The target is the glutathione-dependent formaldehyde-activating enzyme of Roseovarius, or possibly one domain of it.

Target sequence: MIKGACLCGAVAFRLEGKARDILGCHCGQCRKQSGFYWAATSVADEGLVMERDDGLAWFQSSQMARRGFCKICGSGLFWKPEDAPRTVVAAASLEPGHGLKMTAHVFLEDKGDYYEIGDGLPQFARFSGGENA

Starting minibinder sequence: GEKKELVRKRLRKVAAKVVEKVKEKGLEPTDENIRKIIEEMRADVMKVFYDIQGDDVEKAPVSDKGYFEVFSNYGEFVLRQAKKIFEELEKQ

The two are predicted to dock like this:
């Protein structure tokens, strides 16, 4: 069980069940919402248990997905694909000691010019995962 | 790998459904028309990914762009399979 919250605490939650290894996404949307690149885990929808949602708001980032954030403090917290059974959660929102590790970087073709990546993890110009059909 | 063959098997079934829907709507089996039906069936296509690969943390999308990349790749496979089915139907 992993706990998380926004900066001000108006959104608080826990993660139950399996949380995946963290993936870093460098696409433009992810950079604008996070202020850097978007490092996130995911759980099944039923594994995201809200403890407080007073500040929770959603931005419809496309027809297929919405992004959750705290409307009080601005923390970017969630990415939710509308027709999939999983929710993606900002790693930065999680209490320390969760044990999750970042495993790869994706969409480096859209990387910001304000940082370098030196962690030795696999770097992909576009999407890294999933066997192509 | 073994997951790739499972994905392909499931997507062939989606392609058969796409063919049926194109026929039900009376559409010519052009690439454009088949793609429109695949778009309408986005949930069916993405269910294949999440059922087979969604628990693999290294492969799940975390953004709109990643979601679109998965859907595009799977959708192209579905298109190719649907076209094969239509070609076989024309041969009788």
């Amino acid at each position: 069980m992993i706990k998380g919250a926004c900066l001000c605490g108006a959104v608080a939650f826990r993660l139950e069940g399996k949380a995946r290894d963290i993936l870093g996404c460098h696409c433009g949307q992810c950079r604008k919402q996070s202020g850097f690149y978007w490092a996130a885990t995911s759980v099944a929808d039923e594994g995201l248990v809200m403890e407080r949602d007073d500040g929770l708001a959603w931005f419809q980032s496309s027809q297929m997905a919405r992004r959750g954030f705290c409307k009080i403090c601005g923390s970017g917290l969630f990415w939710k694909p509308e027709d999939a059974p999983r929710t993606v959660v900002a790693a930065a929102s999680l209490e320390p000691g969760h044990g999750l590790k970042m495993t790869a970087h994706v969409f480096l073709e859209d990387k910001g010019d304000y940082y370098e990546i030196g962690d030795g993890l696999p770097q992909f110009a576009r999407f890294s995962g999933g066997e192509n059909a | 790998g073994e997951k790739k063959e499972l994905v392909r098997k499931r997507l062939r079934k989606v392609a058969a459904k796409v063919v049926e829907k194109v026929k039900e709507k009376g559409l010519e089996p052009t690439d454009e028309n088949i793609r429109k039906i695949i778009e309408e069936m986005r949930a069916d296509v993405m269910k294949v990914f999440y059922d087979i690969q969604g628990d693999d943390v290294e492969k799940a999308p975390v953004s709109d762009k990643g979601y679109f990349e998965v859907f595009s790749n799977y959708g192209e496979f579905v298109l190719r399979q649907a076209k094969k089915i239509f070609e076989e139907l024309e041969k009788q």

Every structure here, and every gain, loss or tie, is a computational estimate rather than a measurement.

Round 1 makes the substitutions R8K and Y50R in the binder. R8, in helix 1, rests against the target's A133, and Y50, in helix 2, covers target A84, P85 and R86. How does the variant compare with the starting design, our incumbent?

Result: By the model, it is less likely to bind. K8 still reaches A133, but R50 shifts from R86 toward target D83, and the binder's R42 loses its salt bridge to D83. The new arginine may compete for that acid, though R8K could also contribute.

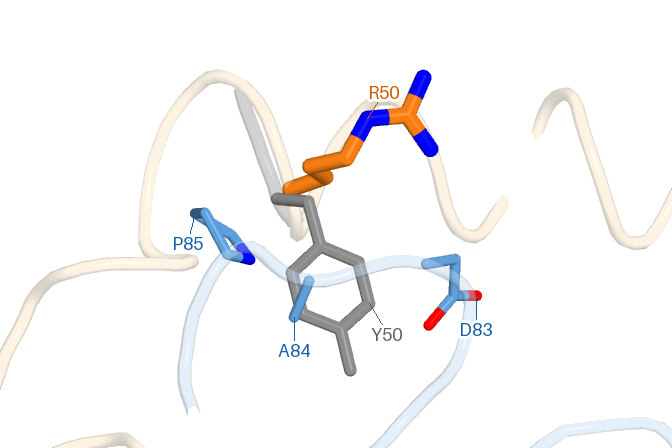
Y50R by target D83, A84 and P85, with the old binder overlaid on the new pose; in close-ups the old side chain is gray, the new one orange and the target blue. These views use one predicted model apiece and draw its polar contacts as dashes; the description keeps to bonds found in a majority of the models.

Round 2 tries V62E and D64P. V62, in the binder's loop between helices 2 and 3, nestles among target L23, W38, A40 and V88. D64, in helix 3, hydrogen-bonds to target S61, S62 and W79 and pairs with R67. What follows?

Result: Predicted binding becomes less likely. E62 finds salt bridges with target R20 and R86 but leaves L23 and W38, while P64 cannot reproduce the aspartate's polar bonds. The new charge pairs apparently do not repay these losses.

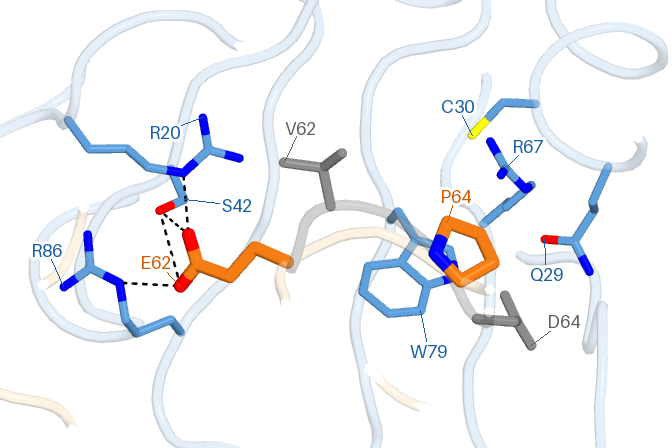
V62E and D64P with target R20, Q29, R67, W79 and R86.

Round 3 combines S63F and K65H. The loop residue S63 grazes target C25, C27, C30, R67, W79 and F107. K65, in helix 3, lies along target C27 and F107 and forms salt bridges with E109 and D110. What do two rings do here?

Result: The model makes binding far less likely and cannot place the binder reliably. Phenylalanine may crowd the serine's site, and the shorter, mostly neutral histidine is a poor partner for the acids. Either could be responsible.

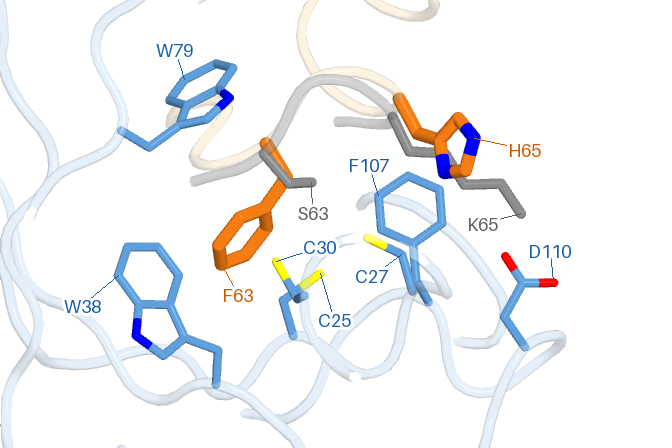
S63F and K65H among target C25, C27, C30, F107 and D110.

Round 4 pairs S63R, at the same site by the target's cysteines, with F77Y in helix 3, where F77 touches target A133. How does this pair fare?

Result: It is far less likely to bind, by the model, and its position is uncertain. A long cation near target R67 seems more disruptive than an added hydroxyl at 77, but this round cannot separate them.

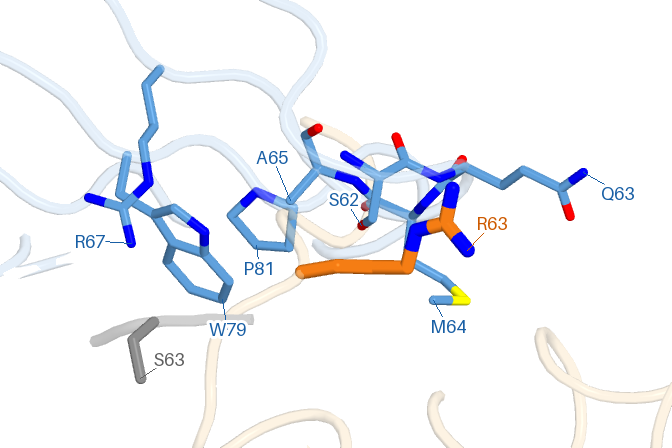
S63R overlaid on the earlier pose, near target R67, W79 and P81.

Round 5 again includes F77Y, beside target A133, now with K59F. The loop's K59 lies against target G129 and G130. Does the prediction move?

Result: The modelled chance of binding is about the same, so the starting design stays. F59 retains G129 and Y77 retains A133, although the binder's R42 and D64 lose their salt bridges. Since tyrosine is tolerated here, S63R probably caused the previous drop.

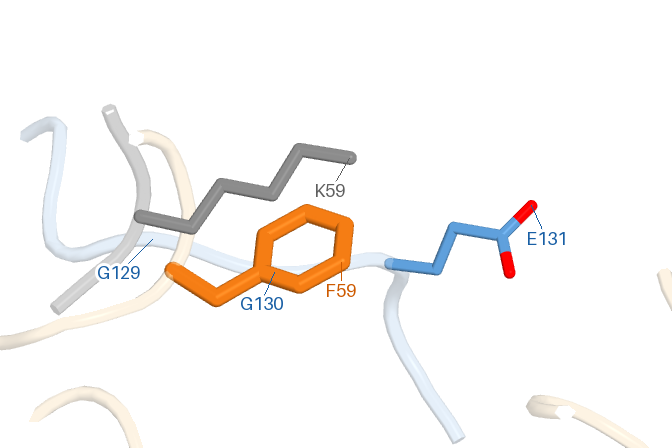
K59F beside target G129, G130 and E131.

Round 6 brings E39F and F68I. E39, in helix 2, has no lasting contact with the target, while F68, in helix 3, leans on target M64. What happens when one ring is added and another removed?

Result: The variant is more likely to bind, by the model, and becomes the incumbent with both substitutions. F39 settles against target Q63 and M64, while I68 only brushes S62 and M64. Methionine's flexible, nonpolar side chain suits aromatic partners, and position 39 may offer the better approach, though neither change is tested alone.

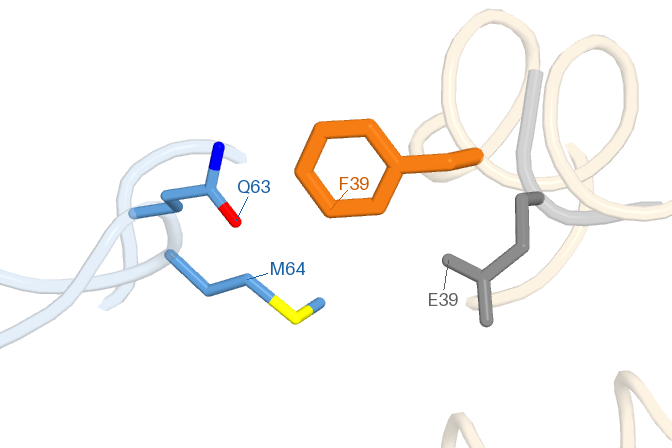
E39F next to target Q63 and M64.

Round 7 introduces R42E and G66E. R42, in helix 2, runs along target M64 and pairs with D83. G66, in helix 3, just skims target F107 and F127. How do two acids fit?

Result: Binding is predicted to be far less likely, with no dependable placement. E42 would face a like charge in D83, and E66 would push a charged group toward aromatic rings.

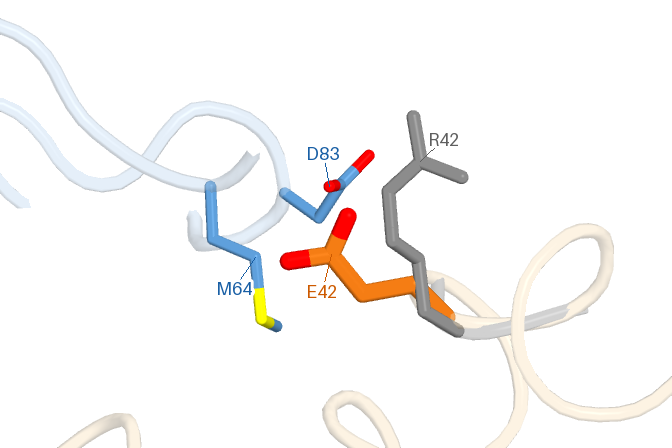
R42E overlaid on the earlier pose, with target M64 and D83.

Round 8 tests R42Y and V70F. R42 contacts target M64 and D83, and V70, in helix 3, sits against target F127. What is the effect of aromatics at these positions?

Result: The model finds no convincing complex and rates binding far less likely. Tyrosine cannot supply the arginine's charge, and F70 may be too large for the space beside F127.

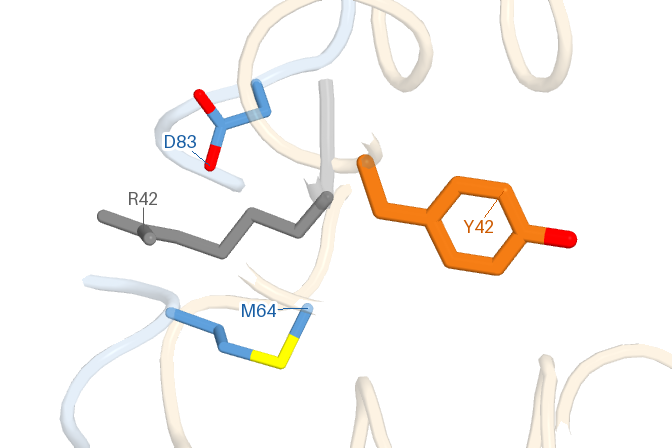
R42Y overlaid on the earlier pose, beside target M64 and D83.

Round 9 makes two conservative loop substitutions, K59R and V62L. K59 touches target G129 and G130. V62 contacts target L23, W38 and V88, and its backbone hydrogen-bonds to W38. Does the extra size matter?

Result: The predicted likelihood of binding hardly changes, and the incumbent stands. R59 reaches target F124 and S128 and makes a backbone bond with G129. L62 keeps the valine's contacts and adds target C25, suggesting that this patch accepts either aliphatic residue.

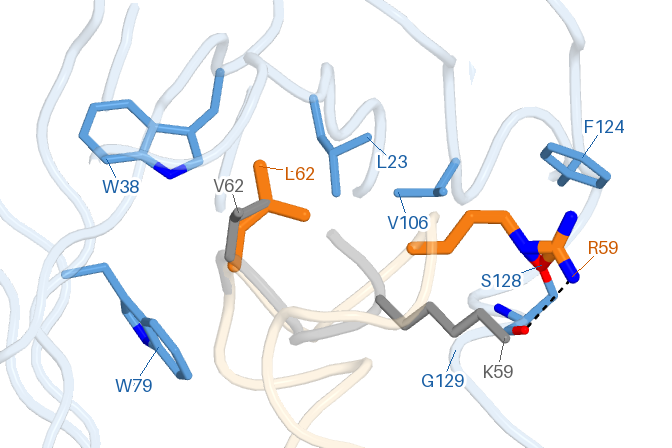
V62L and K59R with target L23, W38, F124, S128 and G129.

Round 10 repeats V62L, at the target's L23 and W38 patch, alongside K65I. K65 spans target C27 and F107 and pairs with E109 and D110. What does this combination give?

Result: By the model, it is far less likely to bind, and no trustworthy arrangement emerges. Leucine was tolerated in round 9, which points to K65I. Like histidine, isoleucine lacks the long reach and firm positive charge that the two acids seem to need.

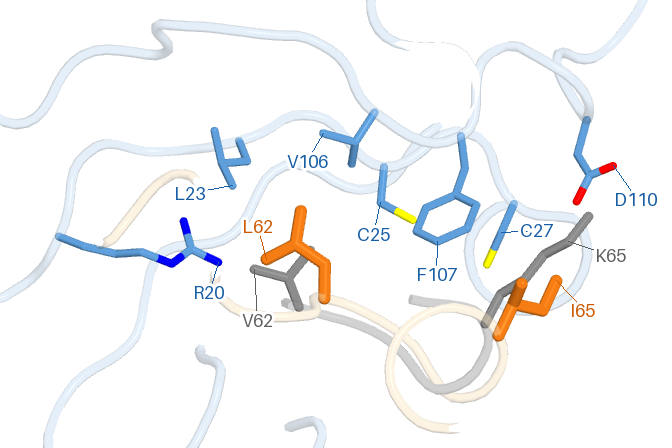
V62L and K65I near target L23, C25, C27, F107 and D110.

Round 11 tries R42N and G66L. R42 engages target M64 and D83, and G66 lies close to target F107 and F127. How do uncharged replacements do?

Result: They leave the binder far less likely to bind in the model, with its placement unresolved. Asparagine is short and neutral, and leucine, like glutamate, may not fit where glycine sits. Every change at 42 or 66 has had a partner, so the blame remains shared.

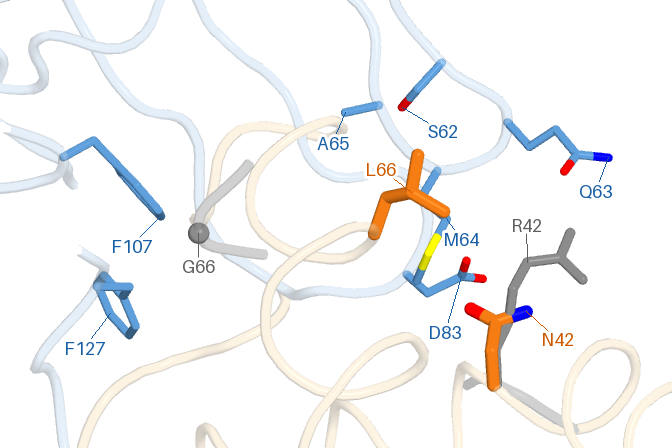
R42N and G66L overlaid on the earlier pose, with target M64, D83, F107 and F127.

Round 12 alters the loop with V57P and A60L. Both old residues hydrogen-bond to target R20 through their backbones, and V57 also lies against R20 and R86. What comes of reshaping this stretch?

Result: The model now considers binding more likely, and both substitutions join the incumbent. The backbone bonds to R20 survive, and L60 takes over the contact with R86. Leucine may cover the nonpolar stem of that arginine while proline stiffens the loop.

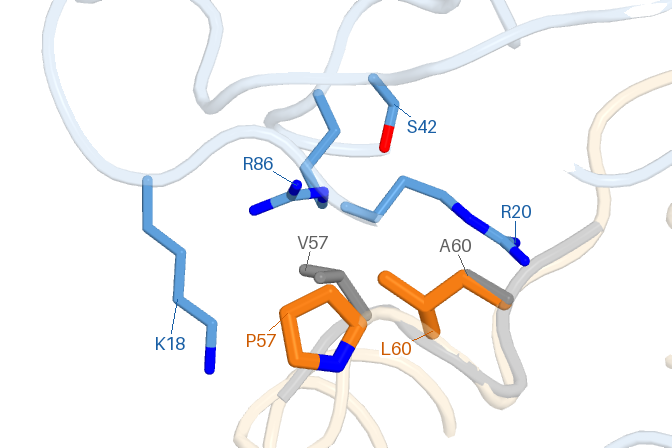
V57P and A60L with target K18, R20, S42 and R86.

Round 13 combines E58N, S72E and E90A. The loop's E58 forms a salt bridge with target R20 but also sits close to the like-charged D21. S72 and E90, in helix 3, make no regular contact with the target. Where does this leave the design?

Result: It is more likely to bind, by the model, and all three changes are carried forward. N58 gives up the salt bridge, keeps the backbone-mediated bonds to R20 and D21, and gains a hydrogen bond to D21 itself. Relief of repulsion is a plausible reason. E72 and A90 stay off the interface, so contacts cannot explain any part they play.

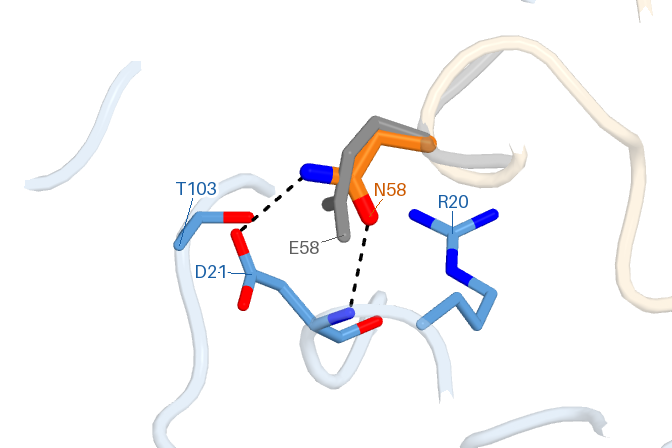
E58N with target R20, D21 and T103.

Round 14 applies F39S, K59A and F77Y. F39 covers target Q63 and M64, K59 now only grazes target F127, G129 and G130, and F77 meets target A133. How does the trio compare?

Result: Modelled binding is far less likely. S39 falls out of contact and the binder's V62 loses target W38, while A59 touches G129 and Y77 keeps A133. Positions 59 and 77 have tolerated change before, so the missing ring at 39 is the leading suspect.

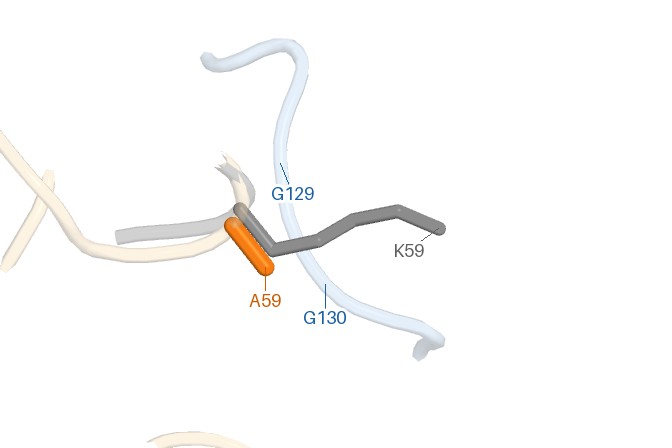
K59A beside target G129 and G130.

Round 15 pairs Q53Y with S63G. Q53, in helix 2, rests on target G130, and S63 lightly contacts target C25, C27, C30, R67 and W79. What does the model make of these?

Result: It judges the variant less likely to bind. Y53 adds a hydrogen bond to the backbone of target E131, but G63 withdraws from the cysteines and the neighbouring V62 loses target W38. Glycine may loosen the loop, so this site seems to need a side chain, though a small one.

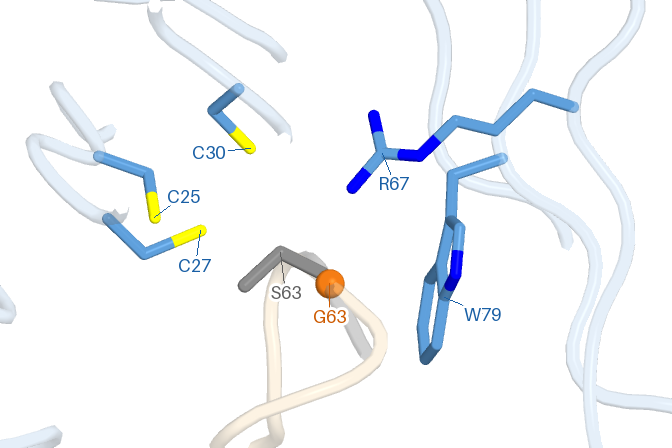
S63G with target C25, C27, C30, R67 and W79.

Round 16 uses Q53Y, next to target G130, together with K4R. K4, in helix 1, makes only glancing contact with target E131, N132 and A133. What happens at this end of the target?

Result: The predicted chance of binding holds about level, and the incumbent remains. R4 lies against E131 and bonds to the backbone of N132, and Y53 again bonds to the backbone of E131, with no clear benefit. This also points to S63G as the liability in round 15.

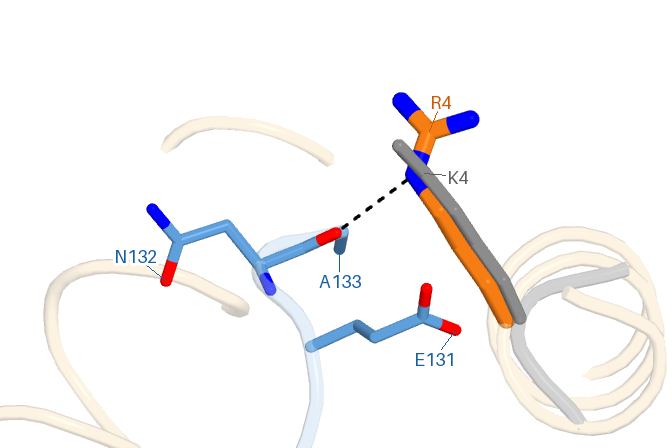
K4R by target E131, N132 and A133.

The best design is the one from round 13, carrying E39F, V57P, E58N, A60L, F68I, S72E and E90A. By the model, it is far more likely to bind than the starting design, and its interface is predicted with confidence.

Final sequence: GEKKELVRKRLRKVAAKVVEKVKEKGLEPTDENIRKIIFEMRADVMKVFYDIQGDDPNKLPVSDKGYIEVFENYGEFVLRQAKKIFEELAKQ

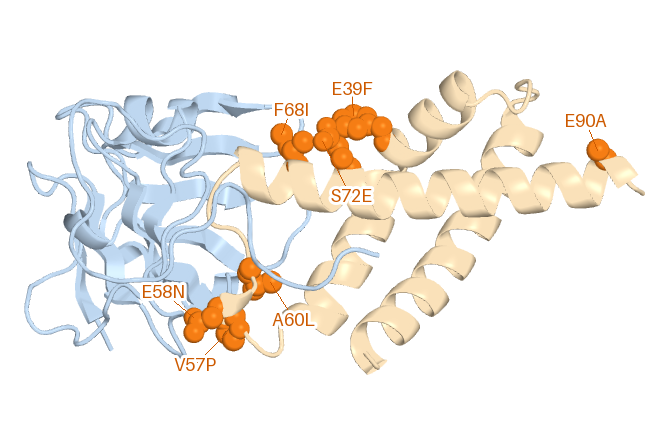
The whole final complex, with the target pale blue, the binder pale orange and side chains that differ from the start as orange spheres.

The predictions favor a binder anchored by its loop and the start of helix 3, although most positions were tested only in combination. They favor valine or leucine at 62 against target L23, W38 and V88, and serine at 63 near the cysteines. Aspartate at 64 serves target S61, S62, R67 and W79, and lysine at 65 reaches target E109 and D110. Glycine at 66 and valine at 70 appear to leave room for target F127.

On helix 2, the model prefers phenylalanine at 39 over target M64, arginine at 42 near D83 and tyrosine at 50 on A84 and P85. In the loop, it prefers proline at 57 and leucine at 60 by target R86, with a neutral hydrogen-bonding residue at 58 facing D21.

The predictions argue against bulk or glycine at 63, larger residues at 66 and 70, an acid at 62, and removing the charges at 42, 64 and 65. Changes at 4, 53, 59 and 77, along the target's C-terminal tail, appear tolerated but bring no clear predicted gain.